The binder covers a mixed patch on a DUF4288 domain-containing protein from Gammaproteobacteria. A strand running from Ile12 to Glu16 forms one side, helices bearing His27, Tyr30, Leu74 and Gln78 form another, and nearby loops present the acidic Asp21 and Asp72.

Target: MSNLMAVLLNGIAQLEYDRHDDLPIFHVAYLRKMDKKMDGGITLGDEKIDNPDKDQRAKFVAATLYAAMKDDNLSLSQACTTWLAENLPELKQVKFNDTEGEVEIDLVFDEDYIKQQTVNFPGIDLNK

Starting design: VH: EVQLVQSGAEVKKPGESLRISCKGSGYISSFNRISWVRQMPGKGLEWMGRINLSSSSTNYSPSFQGHVTLSADKSISTAYLQWSSLKASDTAIYYCARLSNLNISGFDSWGQGTLVTVSS VL: DIQMTQSPSSLSASVGDRVTITCRASQSIFYALNWYQQKPGKAPKLLIYAAKRLQSGVPSRFSGRLSGTDFTLTISSLQPEDFATYYCQQNGNTPWTFGQGTKVEIK

The binder is an antibody Fv, numbered sequentially along each chain. Its residues are labelled HC or LC for the heavy or light chain, and unlabelled residues belong to the target. Every structure here is model-generated, and the effects on binding are predicted from those structures, not measured. Each step is compared with the incumbent, the best design so far.

## Step 1: HC 27 and LC 92

Phenylalanine in place of HC Tyr27, with valine in place of LC Gly92, leaves a weaker predicted binder. In CDR-L3, the glycine forms backbone-to-backbone hydrogen bonds with Leu74 and Ser75, whereas valine keeps only a backbone bond to Ser75. A branched side chain may hinder such a close approach.

In CDR-H1, the tyrosine grazes Thr118 and Asn120, while phenylalanine rests against Gln117 and Thr118. The binder also docks differently, and neither edit can be blamed alone.

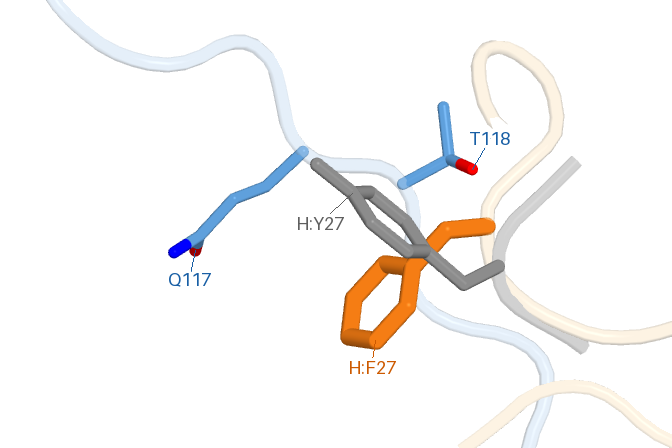
Phenylalanine in place of HC Tyr27 near Gln117 and Thr118, with the old binder laid onto the new pose, the old side chain gray, the new one orange and target residues blue. The close-ups each come from a single predicted structure, whose polar contacts are dashed; the text follows the consensus of the predictions, so the two can differ.

## Step 2: LC 29

The model suggests that arginine in place of LC Ile29 lowers affinity. The isoleucine only brushes Ser75 and Gln78, and arginine does no more with Phe26 and Ser75. But the binder shifts: LC Phe30 leaves Thr82, and LC Tyr31 loses its packing on His27 and its backbone bond to Gln78. Some new heavy-chain contacts do not compensate. The isoleucine probably helps hold CDR-L1 in shape for its neighbours.

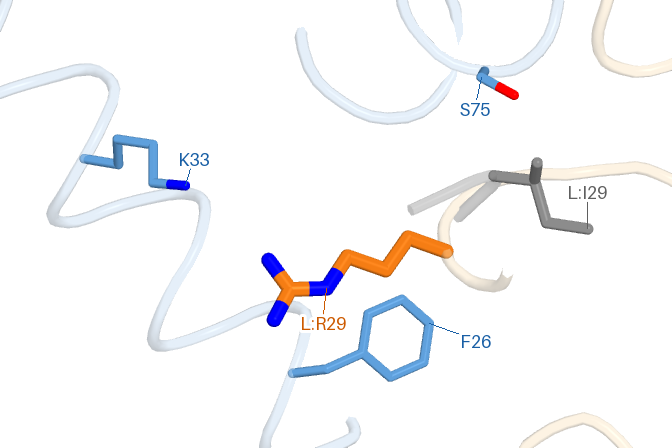
Arginine in place of LC Ile29, with Phe26, Lys33 and Ser75.

## Step 3: HC 50, LC 52 and LC 93

Carrying valine in place of HC Arg50, aspartate in place of LC Lys52 and threonine in place of LC Asn93, the binder is expected to be far weaker than the incumbent. Valine cannot replace the arginine's salt bridge to Asp72, and threonine gives up the asparagine's hydrogen bonds to Asn73 and Ser75. The lysine sits at the fringe of Asp21, where aspartate finds no steady partner and may be repelled.

The pose shifts and HC Asn59 gains a hydrogen bond to Asp72, but the combined polar losses seem to outweigh it.

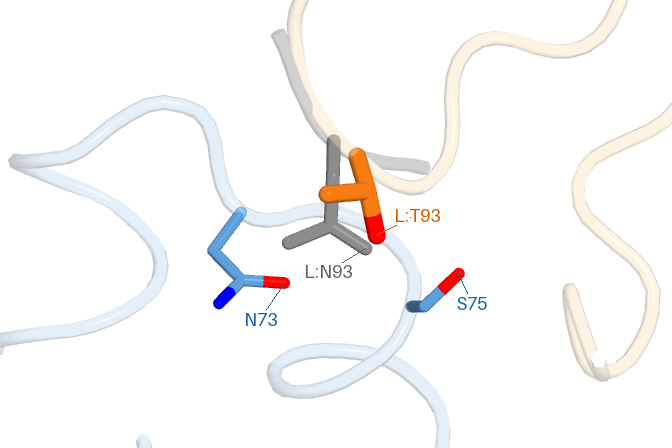
Threonine in place of LC Asn93, with Asn73 and Ser75.

## Step 4: LC 31

Should the binder carry proline in place of LC Tyr31, its predicted affinity falls sharply. The tyrosine lies against His27 and Gln78, and its backbone hydrogen-bonds to Gln78. With proline, the model cannot place the binder reliably, so there are no new contacts to read. Proline lacks a backbone NH and restricts loop geometry, and either could spoil the fit.

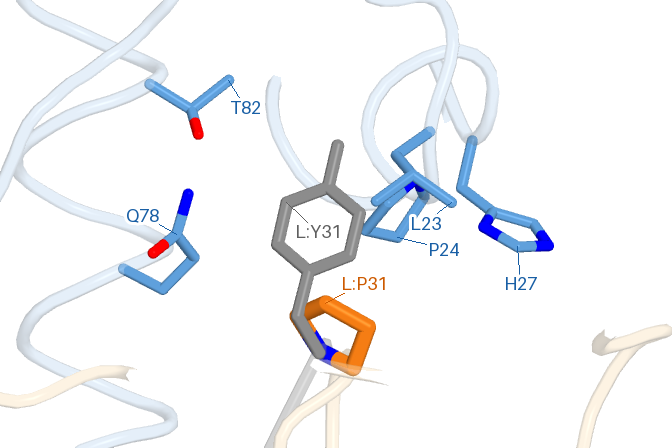
Proline in place of LC Tyr31, with Leu23, Pro24, His27, Gln78 and Thr82.

## Step 5: HC 27 and LC 53

The variant with threonine in place of both HC Tyr27 and LC Arg53 is a weaker binder in the model. Neither threonine keeps a steady hold on the target. The tyrosine has only a glancing contact to lose, while the CDR-L2 arginine forms a salt bridge with Asp21. That lost charge pair is the likelier cause, though the step does not separate the edits.

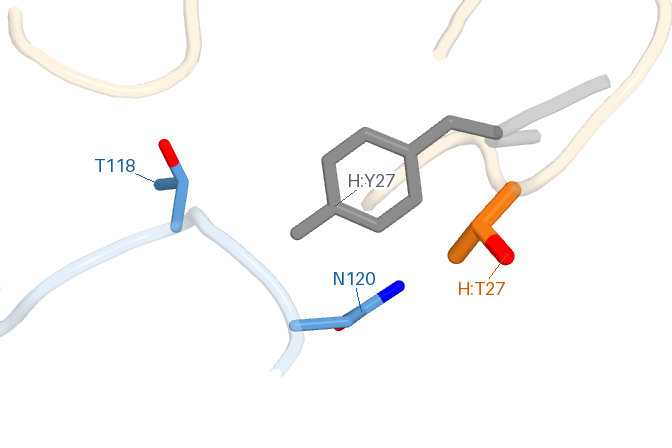
Threonine in place of HC Tyr27, with Thr118 and Asn120.

## Step 6: HC 27, 103 and 104

With arginine in place of HC Tyr27, aspartate in place of HC Asn103 and alanine in place of HC Ile104, the design is predicted to bind better than the incumbent. The contacts do not readily explain why. In CDR-H3, aspartate loses the asparagine's hydrogen bonds to the backbones of Gln14 and Glu16. Arginine skims Asn120, and alanine, like isoleucine before it, skims Leu74.

The visible gain is next door, where HC Leu102 now packs against Leu15, perhaps because the loop has more room to settle. All three edits enter the incumbent.

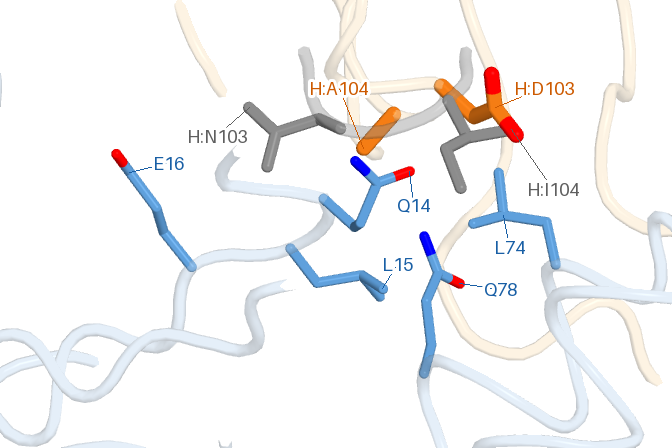
Aspartate in place of HC Asn103 and alanine in place of HC Ile104, with Gln14, Leu15, Glu16, Leu74 and Gln78.

## Step 7: HC 103 and LC 91

Leucine in place of HC Asp103, with methionine in place of LC Asn91, makes a stronger predicted binder. Aspartate only brushes Gln14 and Leu74. Leucine restores the backbone pairing with Gln14 and nestles against Gln14, Leu15 and Met69, a partly hydrophobic spot that plausibly suits it.

Methionine stays at the edge of Leu74, as asparagine does, but its share of the gain is unknown. Elsewhere, HC Asn59 bonds to Asp72, LC Tyr31 reaches Pro24, and LC Asn93 trades its hydrogen bonds for packing on Asn73. Both edits are kept.

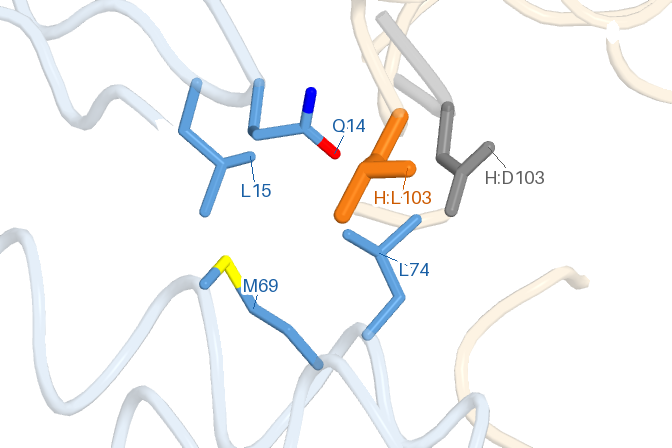
Leucine in place of HC Asp103, with Gln14, Leu15, Met69 and Leu74.

## Step 8: LC 31 and 56

The model suggests that glutamine in place of LC Tyr31, with tyrosine in place of LC Ser56, leaves affinity about where it was. Glutamine gives up the contacts with Pro24 and His27 but retains the packing and backbone bond at Gln78. LC 56 has no lasting contact with either side chain. Read alongside the proline result, this suggests that the backbone at LC 31 matters more than the aromatic ring. Neither edit is kept.

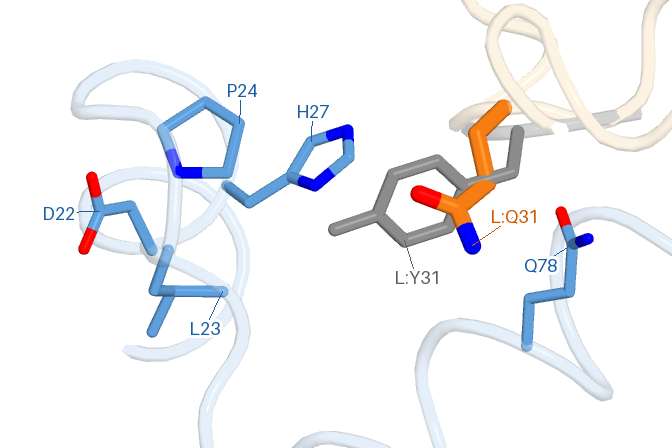
Glutamine in place of LC Tyr31, with Asp22, Leu23, Pro24, His27 and Gln78.

## Step 9: LC 53, 56 and 92

Carrying glutamate in place of LC Arg53, threonine in place of LC Ser56 and arginine in place of LC Gly92, the binder is probably far weaker than the incumbent. No dependable pose emerges, so the explanation rests on the old contacts. Glutamate puts a negative charge where arginine pairs with Asp21, and arginine adds bulk where glycine hugs the backbone of Leu74 and Ser75. Either could be damaging, while LC 56 has no steady contact to lose.

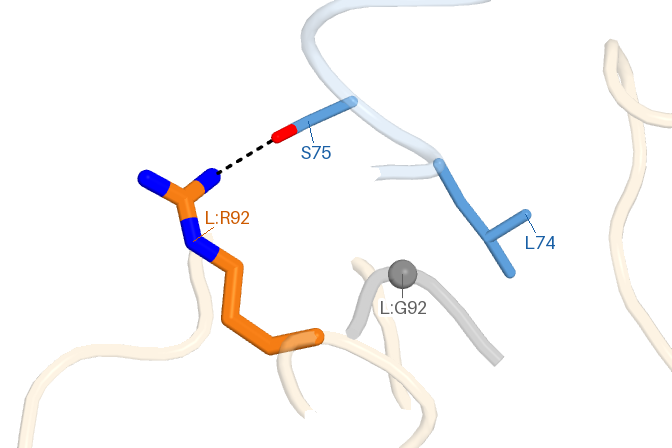
Arginine in place of LC Gly92, with Leu74 and Ser75.

## Step 10: LC 30

Should the binder carry methionine in place of LC Phe30, its computed affinity falls. The phenylalanine sits among the helical residues His27, Tyr30, Ser75, Gln78, Ala79 and Thr82. Methionine reaches most of these but misses Thr82, and new packing between LC Ser28 and Phe26 does not make up the difference. A broad, rigid ring seems to fill this site better than a flexible chain.

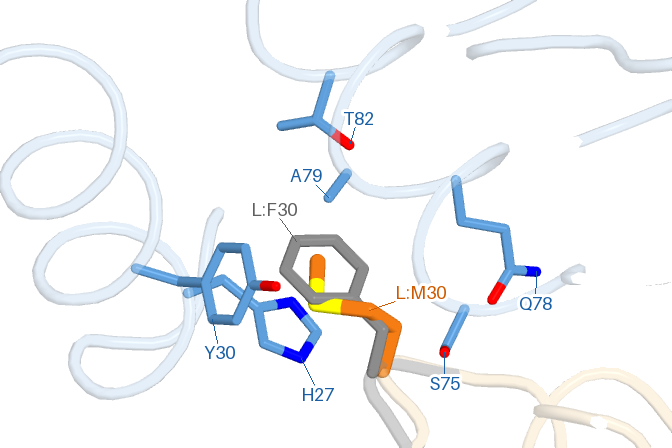
Methionine in place of LC Phe30, with His27, Tyr30, Ser75, Gln78, Ala79 and Thr82.

## Step 11: HC 50 and LC 52

The variant with lysine in place of HC Arg50 and arginine in place of LC Lys52 is predicted to be about as effective as the incumbent. Lysine preserves the salt bridge to Asp72, although HC Asn59 and LC Thr94 lose touch with that residue. At LC 52, arginine turns a marginal contact into a salt bridge with Asp21 and a hydrogen bond to the backbone of Asp22. Gains and losses may cancel, and the incumbent stands.

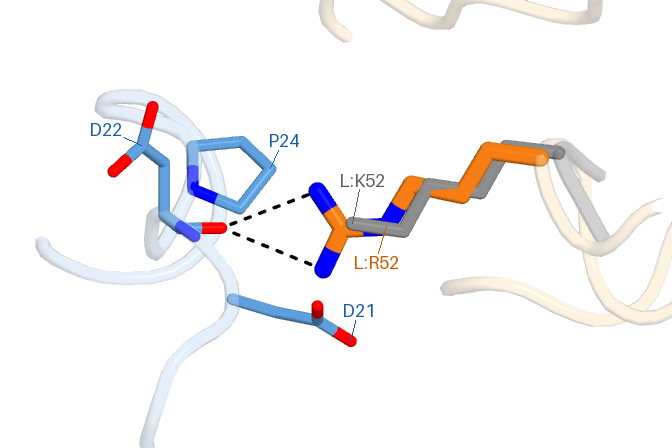
Arginine in place of LC Lys52, with Asp21, Asp22 and Pro24.

## Step 12: HC 104

With serine in place of HC Ala104, the design outperforms the incumbent in the model. Alanine sits loosely near Leu15, Leu74 and Gln78. Serine hydrogen-bonds to Gln78, which neither alanine nor the original isoleucine can do with its side chain, and this probably explains the gain. HC Arg33 also recovers its starting salt bridge with Asp72, while LC Tyr31 slips off Pro24. The serine joins the incumbent.

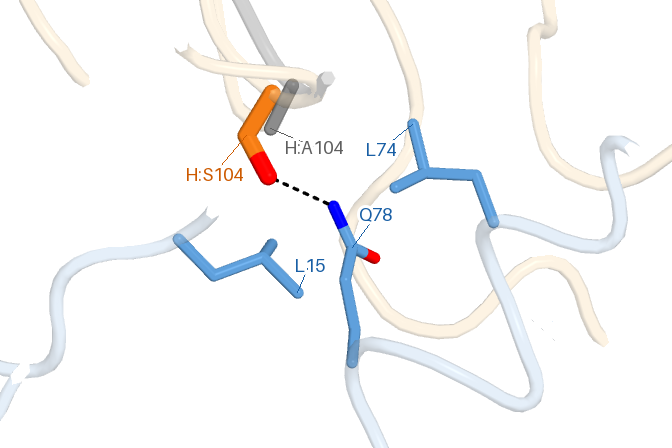
Serine in place of HC Ala104, with Leu15, Leu74 and Gln78.

## Step 13: HC 27

Glutamine in place of HC Arg27 leaves an equally good predicted binder. By now the arginine has no steady partner on the target, and glutamine merely grazes Thr118. The position seems too peripheral for this change of charge to matter, and the arginine stays.

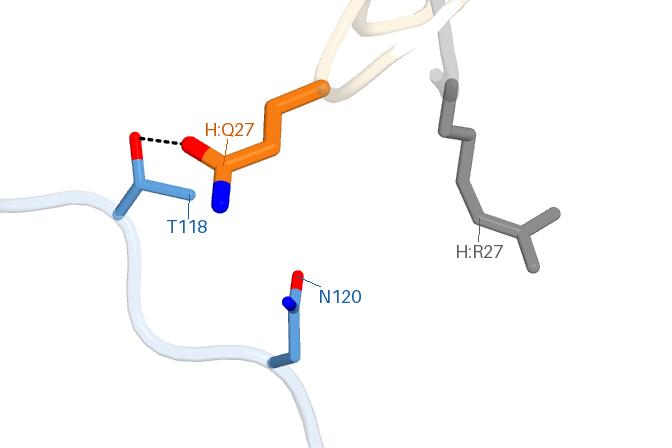
Glutamine in place of HC Arg27 near Thr118 and Asn120, with the old binder laid onto the new pose.

## Step 14: HC 30, HC 102 and LC 28

The model suggests that aspartate in place of both HC Ser30 and LC Ser28, with lysine in place of HC Leu102, leaves affinity far lower. The leucine lies along the strand from Ala13 to Glu16, while lysine only brushes Glu16 despite their opposite charges. The serines contribute little direct contact, and neither aspartate finds a partner.

As the binder shifts, it gains contacts at Ile12 and Gln14 but loses others at Ile12, along with the bridge from HC Arg33 to Asp72. Losing the leucine's packing is a plausible cause, although the added acids may contribute.

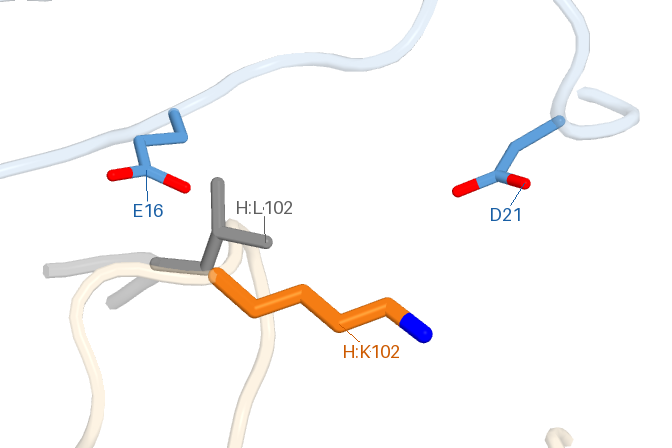
Lysine in place of HC Leu102 near Glu16 and Asp21, with the old binder laid onto the new pose.

## What the target wants

The best design comes from step 12. It carries HC Arg27, HC Leu103, HC Ser104 and LC Met91, has a confidently modelled interface, and is predicted to bind far better than the start.

Final design: VH: EVQLVQSGAEVKKPGESLRISCKGSGRISSFNRISWVRQMPGKGLEWMGRINLSSSSTNYSPSFQGHVTLSADKSISTAYLQWSSLKASDTAIYYCARLSNLLSSGFDSWGQGTLVTVSS VL: DIQMTQSPSSLSASVGDRVTITCRASQSIFYALNWYQQKPGKAPKLLIYAAKRLQSGVPSRFSGRLSGTDFTLTISSLQPEDFATYYCQQMGNTPWTFGQGTKVEIK

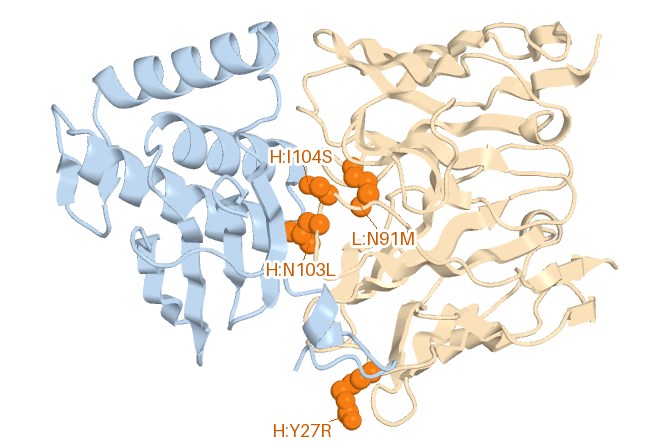
The whole final complex, with the target pale blue, the binder pale orange and side chains that differ from the start as orange spheres.

The predictions favor leucines at HC 102 and 103, against the strand and Met69, followed by a small hydrogen-bonding side chain at HC 104 for Gln78. On the helices, they favor an aromatic ring at LC 30, supported by isoleucine at LC 29, and close backbone contacts from LC 31, LC 32 and the glycine at LC 92. The acidic loops are best met by positive charges, with HC 33 and HC 50 facing Asp72 and LC 53 facing Asp21. HC 27 appears more forgiving.

The clearest edits to avoid are proline at LC 31, arginine at LC 29 and methionine at LC 30. On the less direct evidence of combined edits, the predictions also discourage bulk at LC 92, lysine at HC 102, and removing or reversing the positive charges that face Asp21 and Asp72.